Minibinder variants against a Treponema DUF600 domain-containing protein

The target is a DUF600 domain-containing protein from Treponema: MEDIDLIIKKIAKISHDNLPVKKGWERYEIDVCTLSKYTELEASYYLKDGKAISFNPEYENSVGIEDDLTFVFLKLREQMYKLSPDKGAWFSCKFTFFSSGDFKTVFNYDDEPAFEYKPSKEQYIDELKKYPRETIPNWLNKIIN

The starting binder, our first reference: VEEIIKRLGLKLSDYVIEEETPSRLILRGYKAGFNVEVVIIIDIENIEGKKEIELRPKFILFL

Backbone model:
Amino acid sequence: MEDIDLIIKKIAKISHDNLPVKKGWERYEIDVCTLSKYTELEASYYLKDGKAISFNPEYENSVGIEDDLTFVFLKLREQMYKLSPDKGAWFSCKFTFFSSGDFKTVFNYDDEPAFEYKPSKEQYIDELKKYPRETIPNWLNKIIN
Amino acid sequence: VEEIIKRLGLKLSDYVIEEETPSRLILRGYKAGFNVEVVIIIDIENIEGKKEIELRPKFILFL
């Protein structure tokens, strides 16, 4: 069983290494929406005046899977599912890193994730086959049925 | 294209350009060691009143 806190610290390490600014930023956010076979990831940093600027939080494509940020989020999802399978796997996560050095995560288990490109019915069915859950939210029940 | 790739810290040699318009760039790559397809959709937005563009990359993984 891999430690959830260590995985989150690795998310912080990789994303912070790839922040393209050294000063003048207040925080950055990484938003992940995911199913078992489809993931959307984006990142933005916020200047102190509130302006948001999108950036690439990934290392270069030649790094190994253990240092691929998207795969680290998927590993986090897998480990969190193993700890509380009745809840299912979370559909989205917001990771926030503050210029203070603090970071936090917020997970969405029950609301429809804000995918830009809406997944198919089959992709949601595949999700529930891989990550069964005790209670299926109404929005999801409507999609698969 | 090369300036957008450099600005986002990407290597053009890692990707095939699937779409290139004034408002959007779509790159497709493959992580051979992981058998995973990666698509990067980059929305390009002109900032009104300025001589610069805003890039909004979204990273998509198909498993």
């Amino acid at each position: 069983m891999e430690d959830i806190d260590l995985i989150i610290k690795k998310i912080a390490k990789i994303s912070h290494d790839n922040l393209p600014v050294k000063k003048g930023w207040e925080r950055y956010e990484i938003d992940v929406c995911t199913l078992s076979k489809y993931t959307e990831l984006e990142a933005s940093y916020y200047l102190k005046d509130g302006k948001a600027i999108s950036f690439n939080p990934e290392y270069e494509n030649s790094v190994g899977i253990e240092d691929d940020l998207t795969f680290v989020f998927l590993k986090l999802r897998e480990q969190m599912y193993k700890l509380s399978p009745d809840k299912g796997a979370w559909f989205s996560c917001k990771f926030t890193f503050f210029s203070s050095g603090d970071f936090k995560t917020v997970f969405n288990y029950d609301d429809e994730p804000a995918f830009e490109y809406k997944p198919s019915k089959e992709q949601y069915i595949d999700e529930l086959k891989k990550y069964p859950r005790e209670t299926i939210p109404n929005w999801l029940n409507k999609i698969i049925n | 294209v090369e300036e957008i790739i450099k600005r986002l810290g990407l290597k053009l040699s890692d990707y095939v350009i699937e779409e290139e318009t004034p408002s959007r760039l779509i790159l497709r790559g493959y992580k051979a060691g992981f058998n995973v397809e990666v698509v990067i959709i980059i929305d390009i937005e002109n900032i009104e009143g300025k001589k610069e563009i805003e890039l909004r990359p979204k990273f998509i993984l198909f498993l």

All structures and binding outcomes described here are computed, and none has been measured.

1. What happens with F34→N, in a binder loop? Result: predicted binding is stronger. F34 rests against target I65 and F71, whereas N34 has no lasting partner, and binder K31 gains a salt bridge to target E58. The smaller, polar residue may let this region settle in a way that favors that charge pair. This variant becomes the reference.

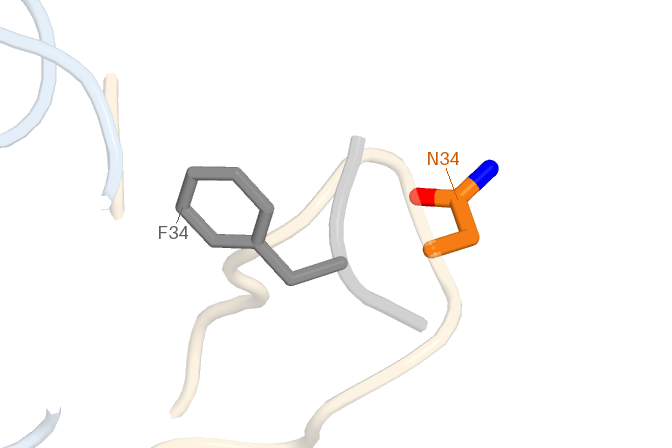
F34→N, with the old binder laid onto the new pose, the old side chain gray and the new one orange; target residues, blue in other close-ups, are too distant to draw. Throughout, dashed lines are the polar contacts of just the one model drawn; some don't hold up in repeat predictions, and the text doesn't count them.

2. How does R24→W fare in the binder's second strand? Result: it comes out far behind in the prediction. R24 only grazes target Y117, yet the tryptophan variant cannot be placed reliably on the target. Added bulk or lost charge could be responsible, but so faint a contact does not settle it. R24 stays.

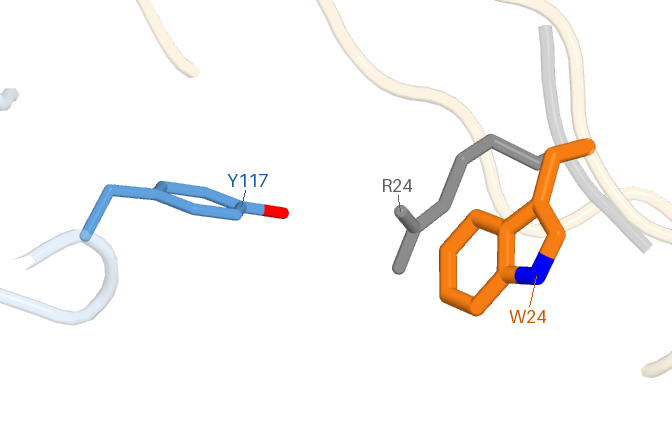
R24→W beside target Y117, with the variant laid onto the earlier design's pose.

3. What about L55→Q + R56→A, both in the fourth strand? Result: the pair badly underperforms in silico and is dropped. In the reference, L55 brushes target S54 and R56 lies against it; with both replaced, no dependable complex emerges. One mutation makes a hydrophobic side chain polar and the other removes a long, charged one, and their effects cannot be separated.

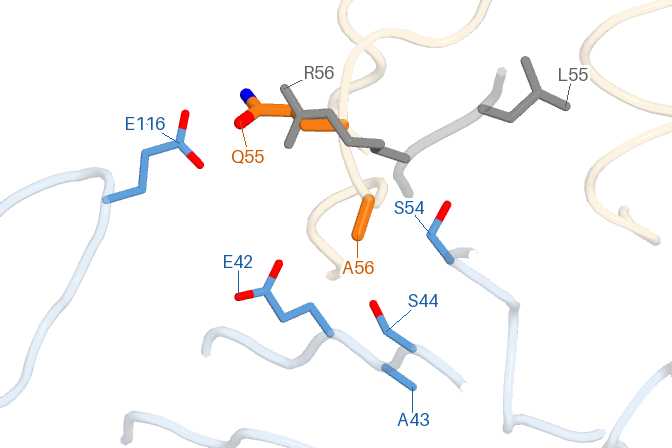
L55→Q + R56→A with target E42, A43, S44, S54 and E116.

4. What does an added hydroxyl do, through F59→Y in the same strand? Result: it is expected to reduce affinity sharply. F59 pairs its backbone with target L41 and fits against L41 and N56, while the variant has no well-defined binding position. The site probably lacks room or a hydrogen-bond partner for the hydroxyl, so F59 is kept.

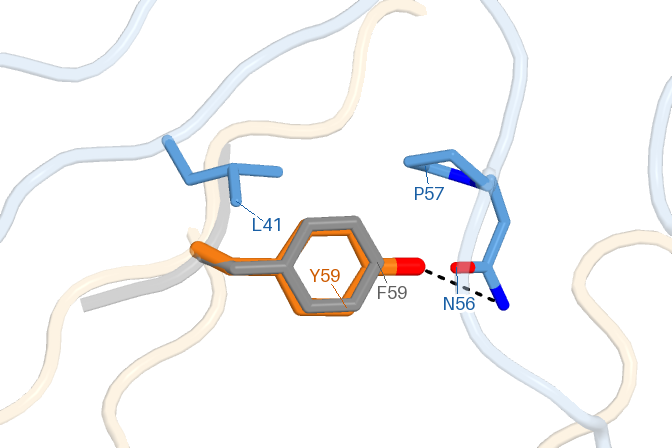
F59→Y with target L41, N56 and P57.

5. Where does D14→Y, in the first strand, leave us? Result: behind the reference in the prediction, so D14 remains. Its light touch on target N61 disappears with tyrosine. Elsewhere, binder N34 picks up target I65 and D68, but binder K31 and K58 stop packing against target F71 and E40, respectively. These mixed shifts offer no single explanation.

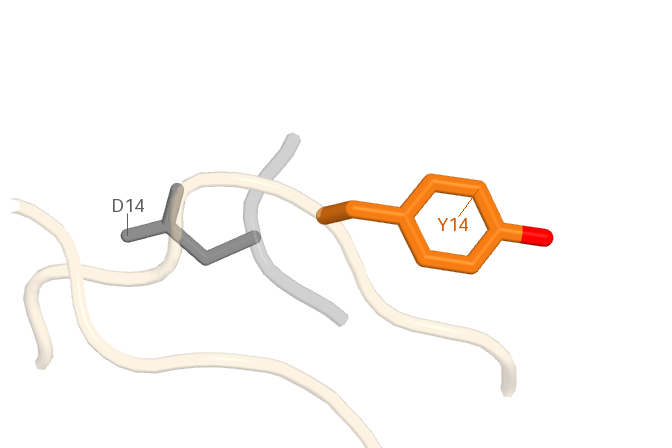
D14→Y, with the old binder laid onto the new pose and no target residue near enough to draw.

6. Suppose the second strand carries K31→Y: what follows? Result: predicted binding is much weaker, and the reference stands. K31 forms salt bridges with target E58 and D68 and leans on D68 and F71. Tyrosine offers a ring but no positive charge for those acids, which may be why its bound position is uncertain.

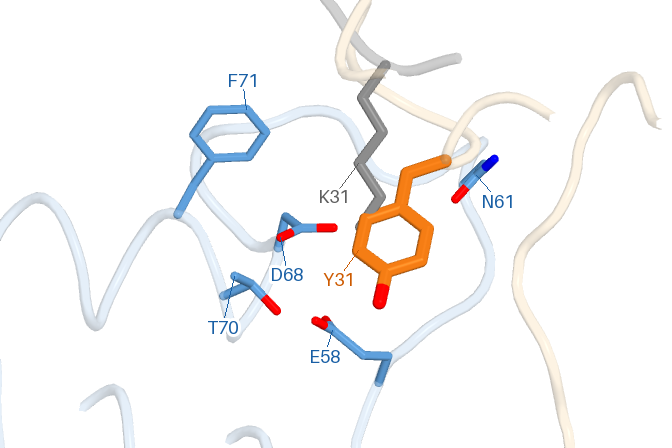
K31→Y laid onto the earlier design's pose, with target E58, N61, D68, T70 and F71.

7. And what of K31→H at the same position? Result: it also falls far behind in the prediction, again without a trustworthy placement. Histidine is shorter than lysine and mostly uncharged at neutral pH. Together, these two steps suggest that target E58 and D68 favor a positive charge on a long, flexible arm. K31 is retained.

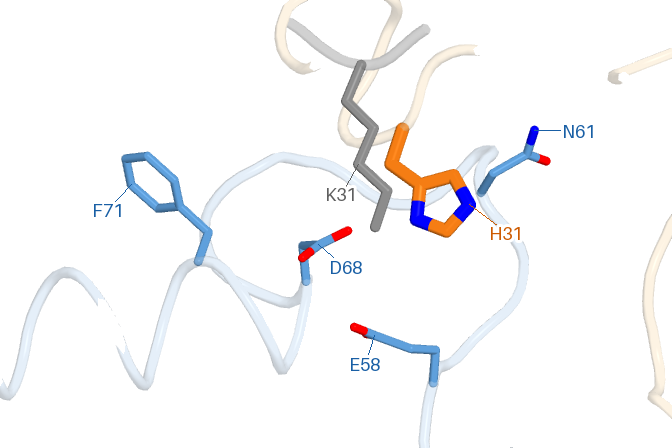
K31→H with target E58, N61, D68 and F71.

8. What is the effect of E54→Q in the fourth strand? Result: predicted binding is essentially unchanged. Glutamate skims target A52 and I53, and glutamine skims target K51 and I53. The charge seems to matter little at this fringe, and the reference keeps E54.

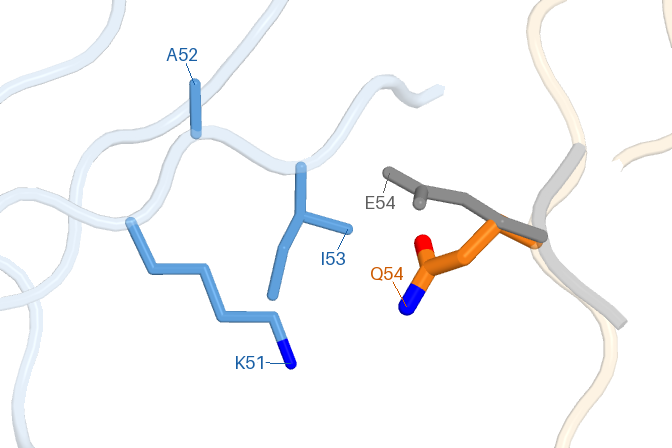
E54→Q with target K51, A52 and I53.

9. How does P57→V + L61→M, further along that strand, compare? Result: it underperforms in silico and is set aside. Valine, which unlike proline has a backbone NH, gains a backbone hydrogen bond to target S54. M61 preserves leucine's backbone pairing with target T39 and its packing against T70 and F71. Binder R56 gains salt bridges to target E42 and E116, while binder L8 loses its backbone hydrogen bond to target N56. New contacts thus need not mean a better prediction, and neither mutation can be blamed alone.

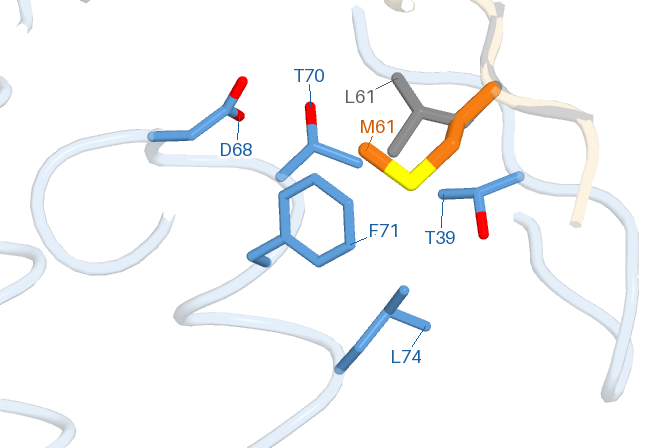
L61→M with target T39, D68, T70, F71 and L74.

10. How does R56→K + L61→S, also in the fourth strand, compare? Result: it outperforms the reference in silico and replaces it. K56 touches target S54 more lightly than arginine does. S61 keeps the backbone hydrogen bond to target T39 but gives up packing against T70 and F71. These thinner contacts do not explain the gain, and the credit belongs to the pair.

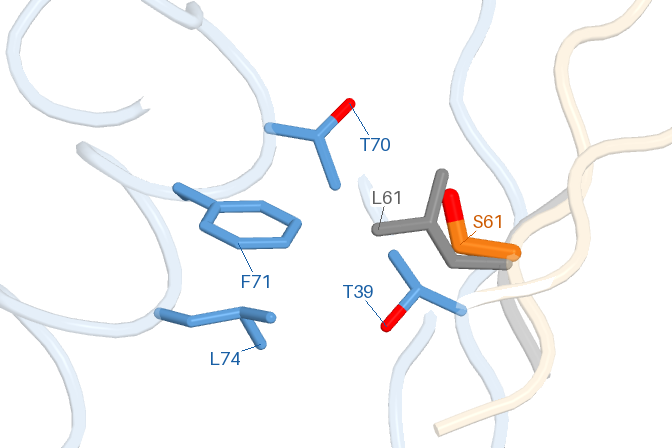
L61→S with target T39, T70, F71 and L74.

11. What would you expect from R24→K in the second strand? Result: the two designs are about level in the prediction, and R24 stays. Lysine grazes target Y117 just as arginine does. Set beside the tryptophan variant, this suggests that a flexible, positive side chain suits the position.

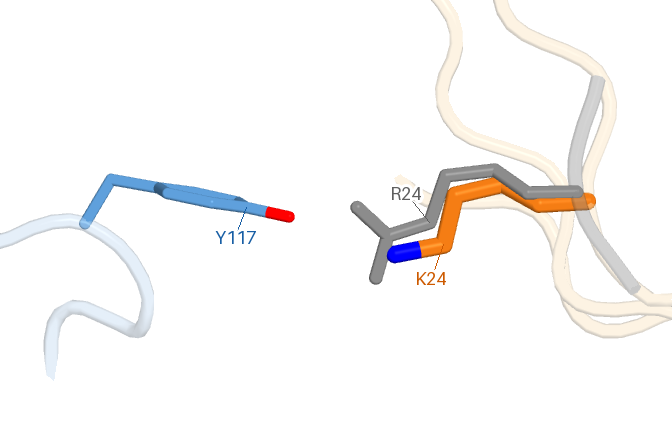
R24→K beside target Y117.

12. What comes of K56→Q in the fourth strand? Result: predicted binding is weaker, so K56 is kept. Both side chains just reach target S54, and the variant even adds hydrogen bonds from binder Y30 and K31 to target N61 and T70, respectively. Losing a positive charge may be the cost, since R56 can reach the target's acidic E42 and E116 in step 9.

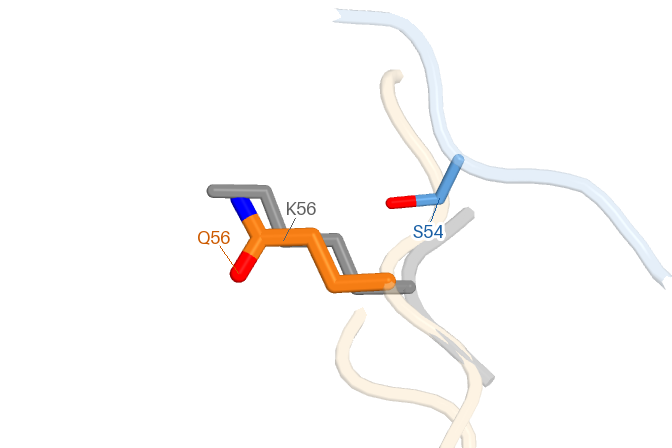
K56→Q beside target S54.

13. How does the loop mutation S23→T turn out? Result: it roughly ties with the reference in silico and is not carried forward. Neither residue holds a contact with the target, so the extra methyl group appears to make little difference.

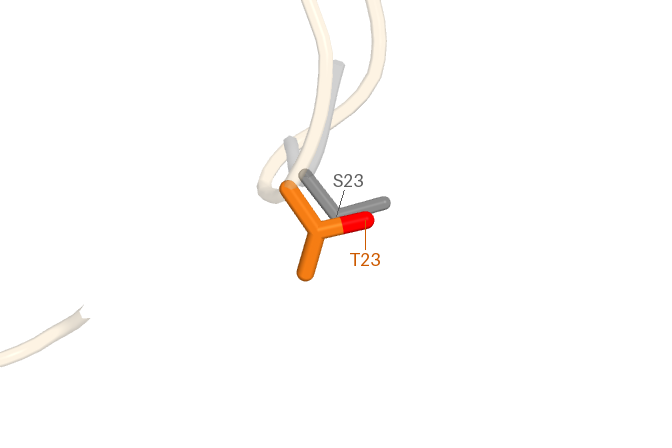
S23→T, with no target residue close enough to draw.

14. What does I53→K, in the loop before the fourth strand, bring? Result: it is expected to enhance affinity, and it joins the reference. Neither side chain engages the target steadily, but target N61 gains a hydrogen bond to the backbone of binder Y30 and packing from binder K31. The benefit is presumably indirect, perhaps through a charge that complements this acidic target surface.

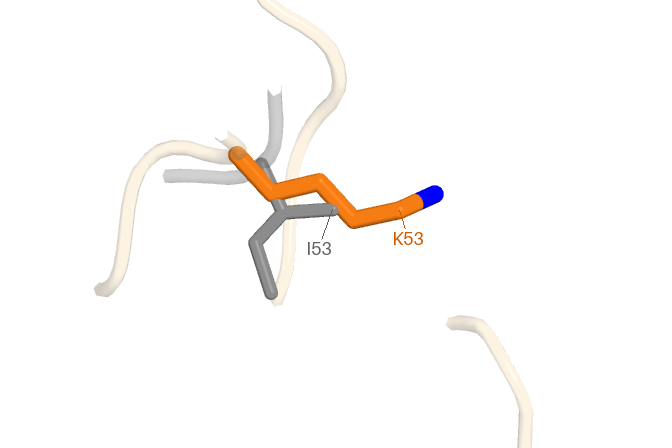
I53→K, with no target residue within drawing range.

15. What about S13→T in the first strand? Result: it comes out ahead in the prediction and is adopted. Position 13 has no persistent target contact either way. Binder G9 gains a backbone hydrogen bond to target N56, and binder K11 and N34 settle against target E60 and G64, respectively, while binder Y15, Y30 and K31 lose contacts with target N61. Threonine's preference for strands may shift how the binder sits.

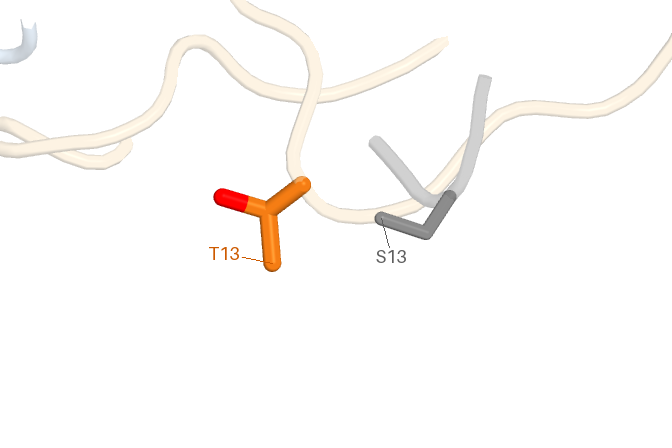
S13→T, with the old binder laid onto the new pose and no target residue near enough to show.

16. What happens with A32→P + S61→A, in a loop and the fourth strand? Result: predicted binding is far weaker, and neither is kept. P32 gains a backbone hydrogen bond to target S62, and A61 still pairs with target T39. However, binder N34 loses its packing against target G64 and I65, and binder K58 its salt bridge to target E40. Rigid proline may distort the loop, though the lost serine hydroxyl could also matter.

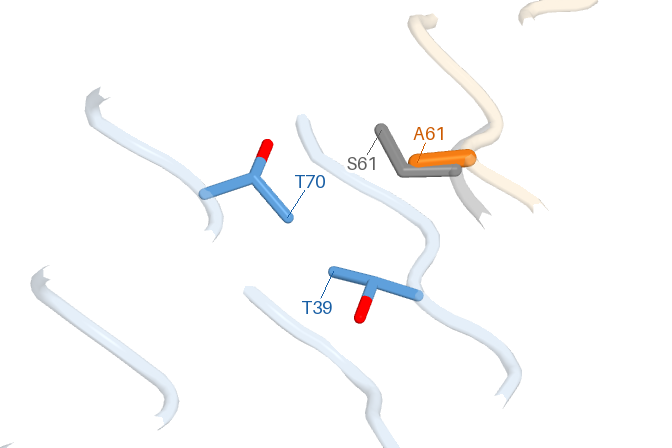
S61→A with target T39 and T70.

The best design carries F34→N + R56→K + L61→S + I53→K + S13→T and comes out far ahead of the start in the prediction: VEEIIKRLGLKLTDYVIEEETPSRLILRGYKAGNNVEVVIIIDIENIEGKKEKELKPKFISFL

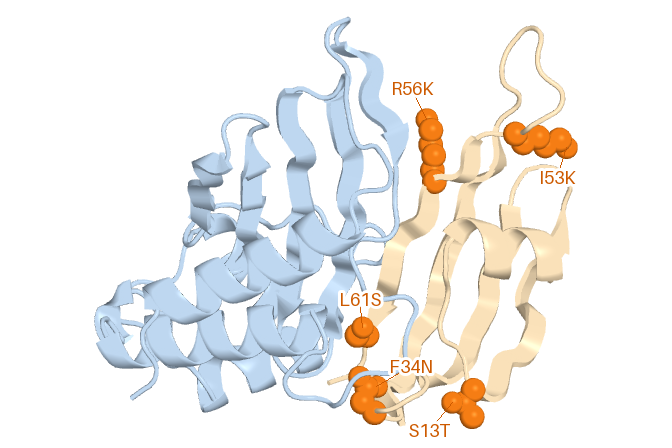
The whole final complex, with the target pale blue, the binder pale orange and the side chains that differ from the start as orange spheres.

So what does this target want? The predictions favor an extended binder segment whose backbone at positions 59, 61 and 63 pairs with target L41, T39 and K37. Hydrophobic side chains support it: binder F59 against target L41 and N56, I60 and F62 against target Y38, and I41 and I60 against target Y117. Binder L63 covers target T70, F71 and L74 in the final model, which may be why a small serine suffices at 61.

They also favor long, positive side chains facing the target's acids. Binder K31 bridges to target E58 and D68, K58 to target E40, E42 and E116, and R24 to target E116, while lysine beats glutamine at 56. Polar contacts complete the site, with binder N34 hydrogen-bonding to target V63 and D68, and the backbones of binder L8 and G9 to target N56. Binder T13 and K53 appear to help indirectly.

The predictions argue against tyrosine or histidine at binder position 31, tryptophan at 24, and tyrosine at 59 or 14. They also disfavor L55→Q + R56→A, P57→V + L61→M and A32→P + S61→A, each judged only as a pair.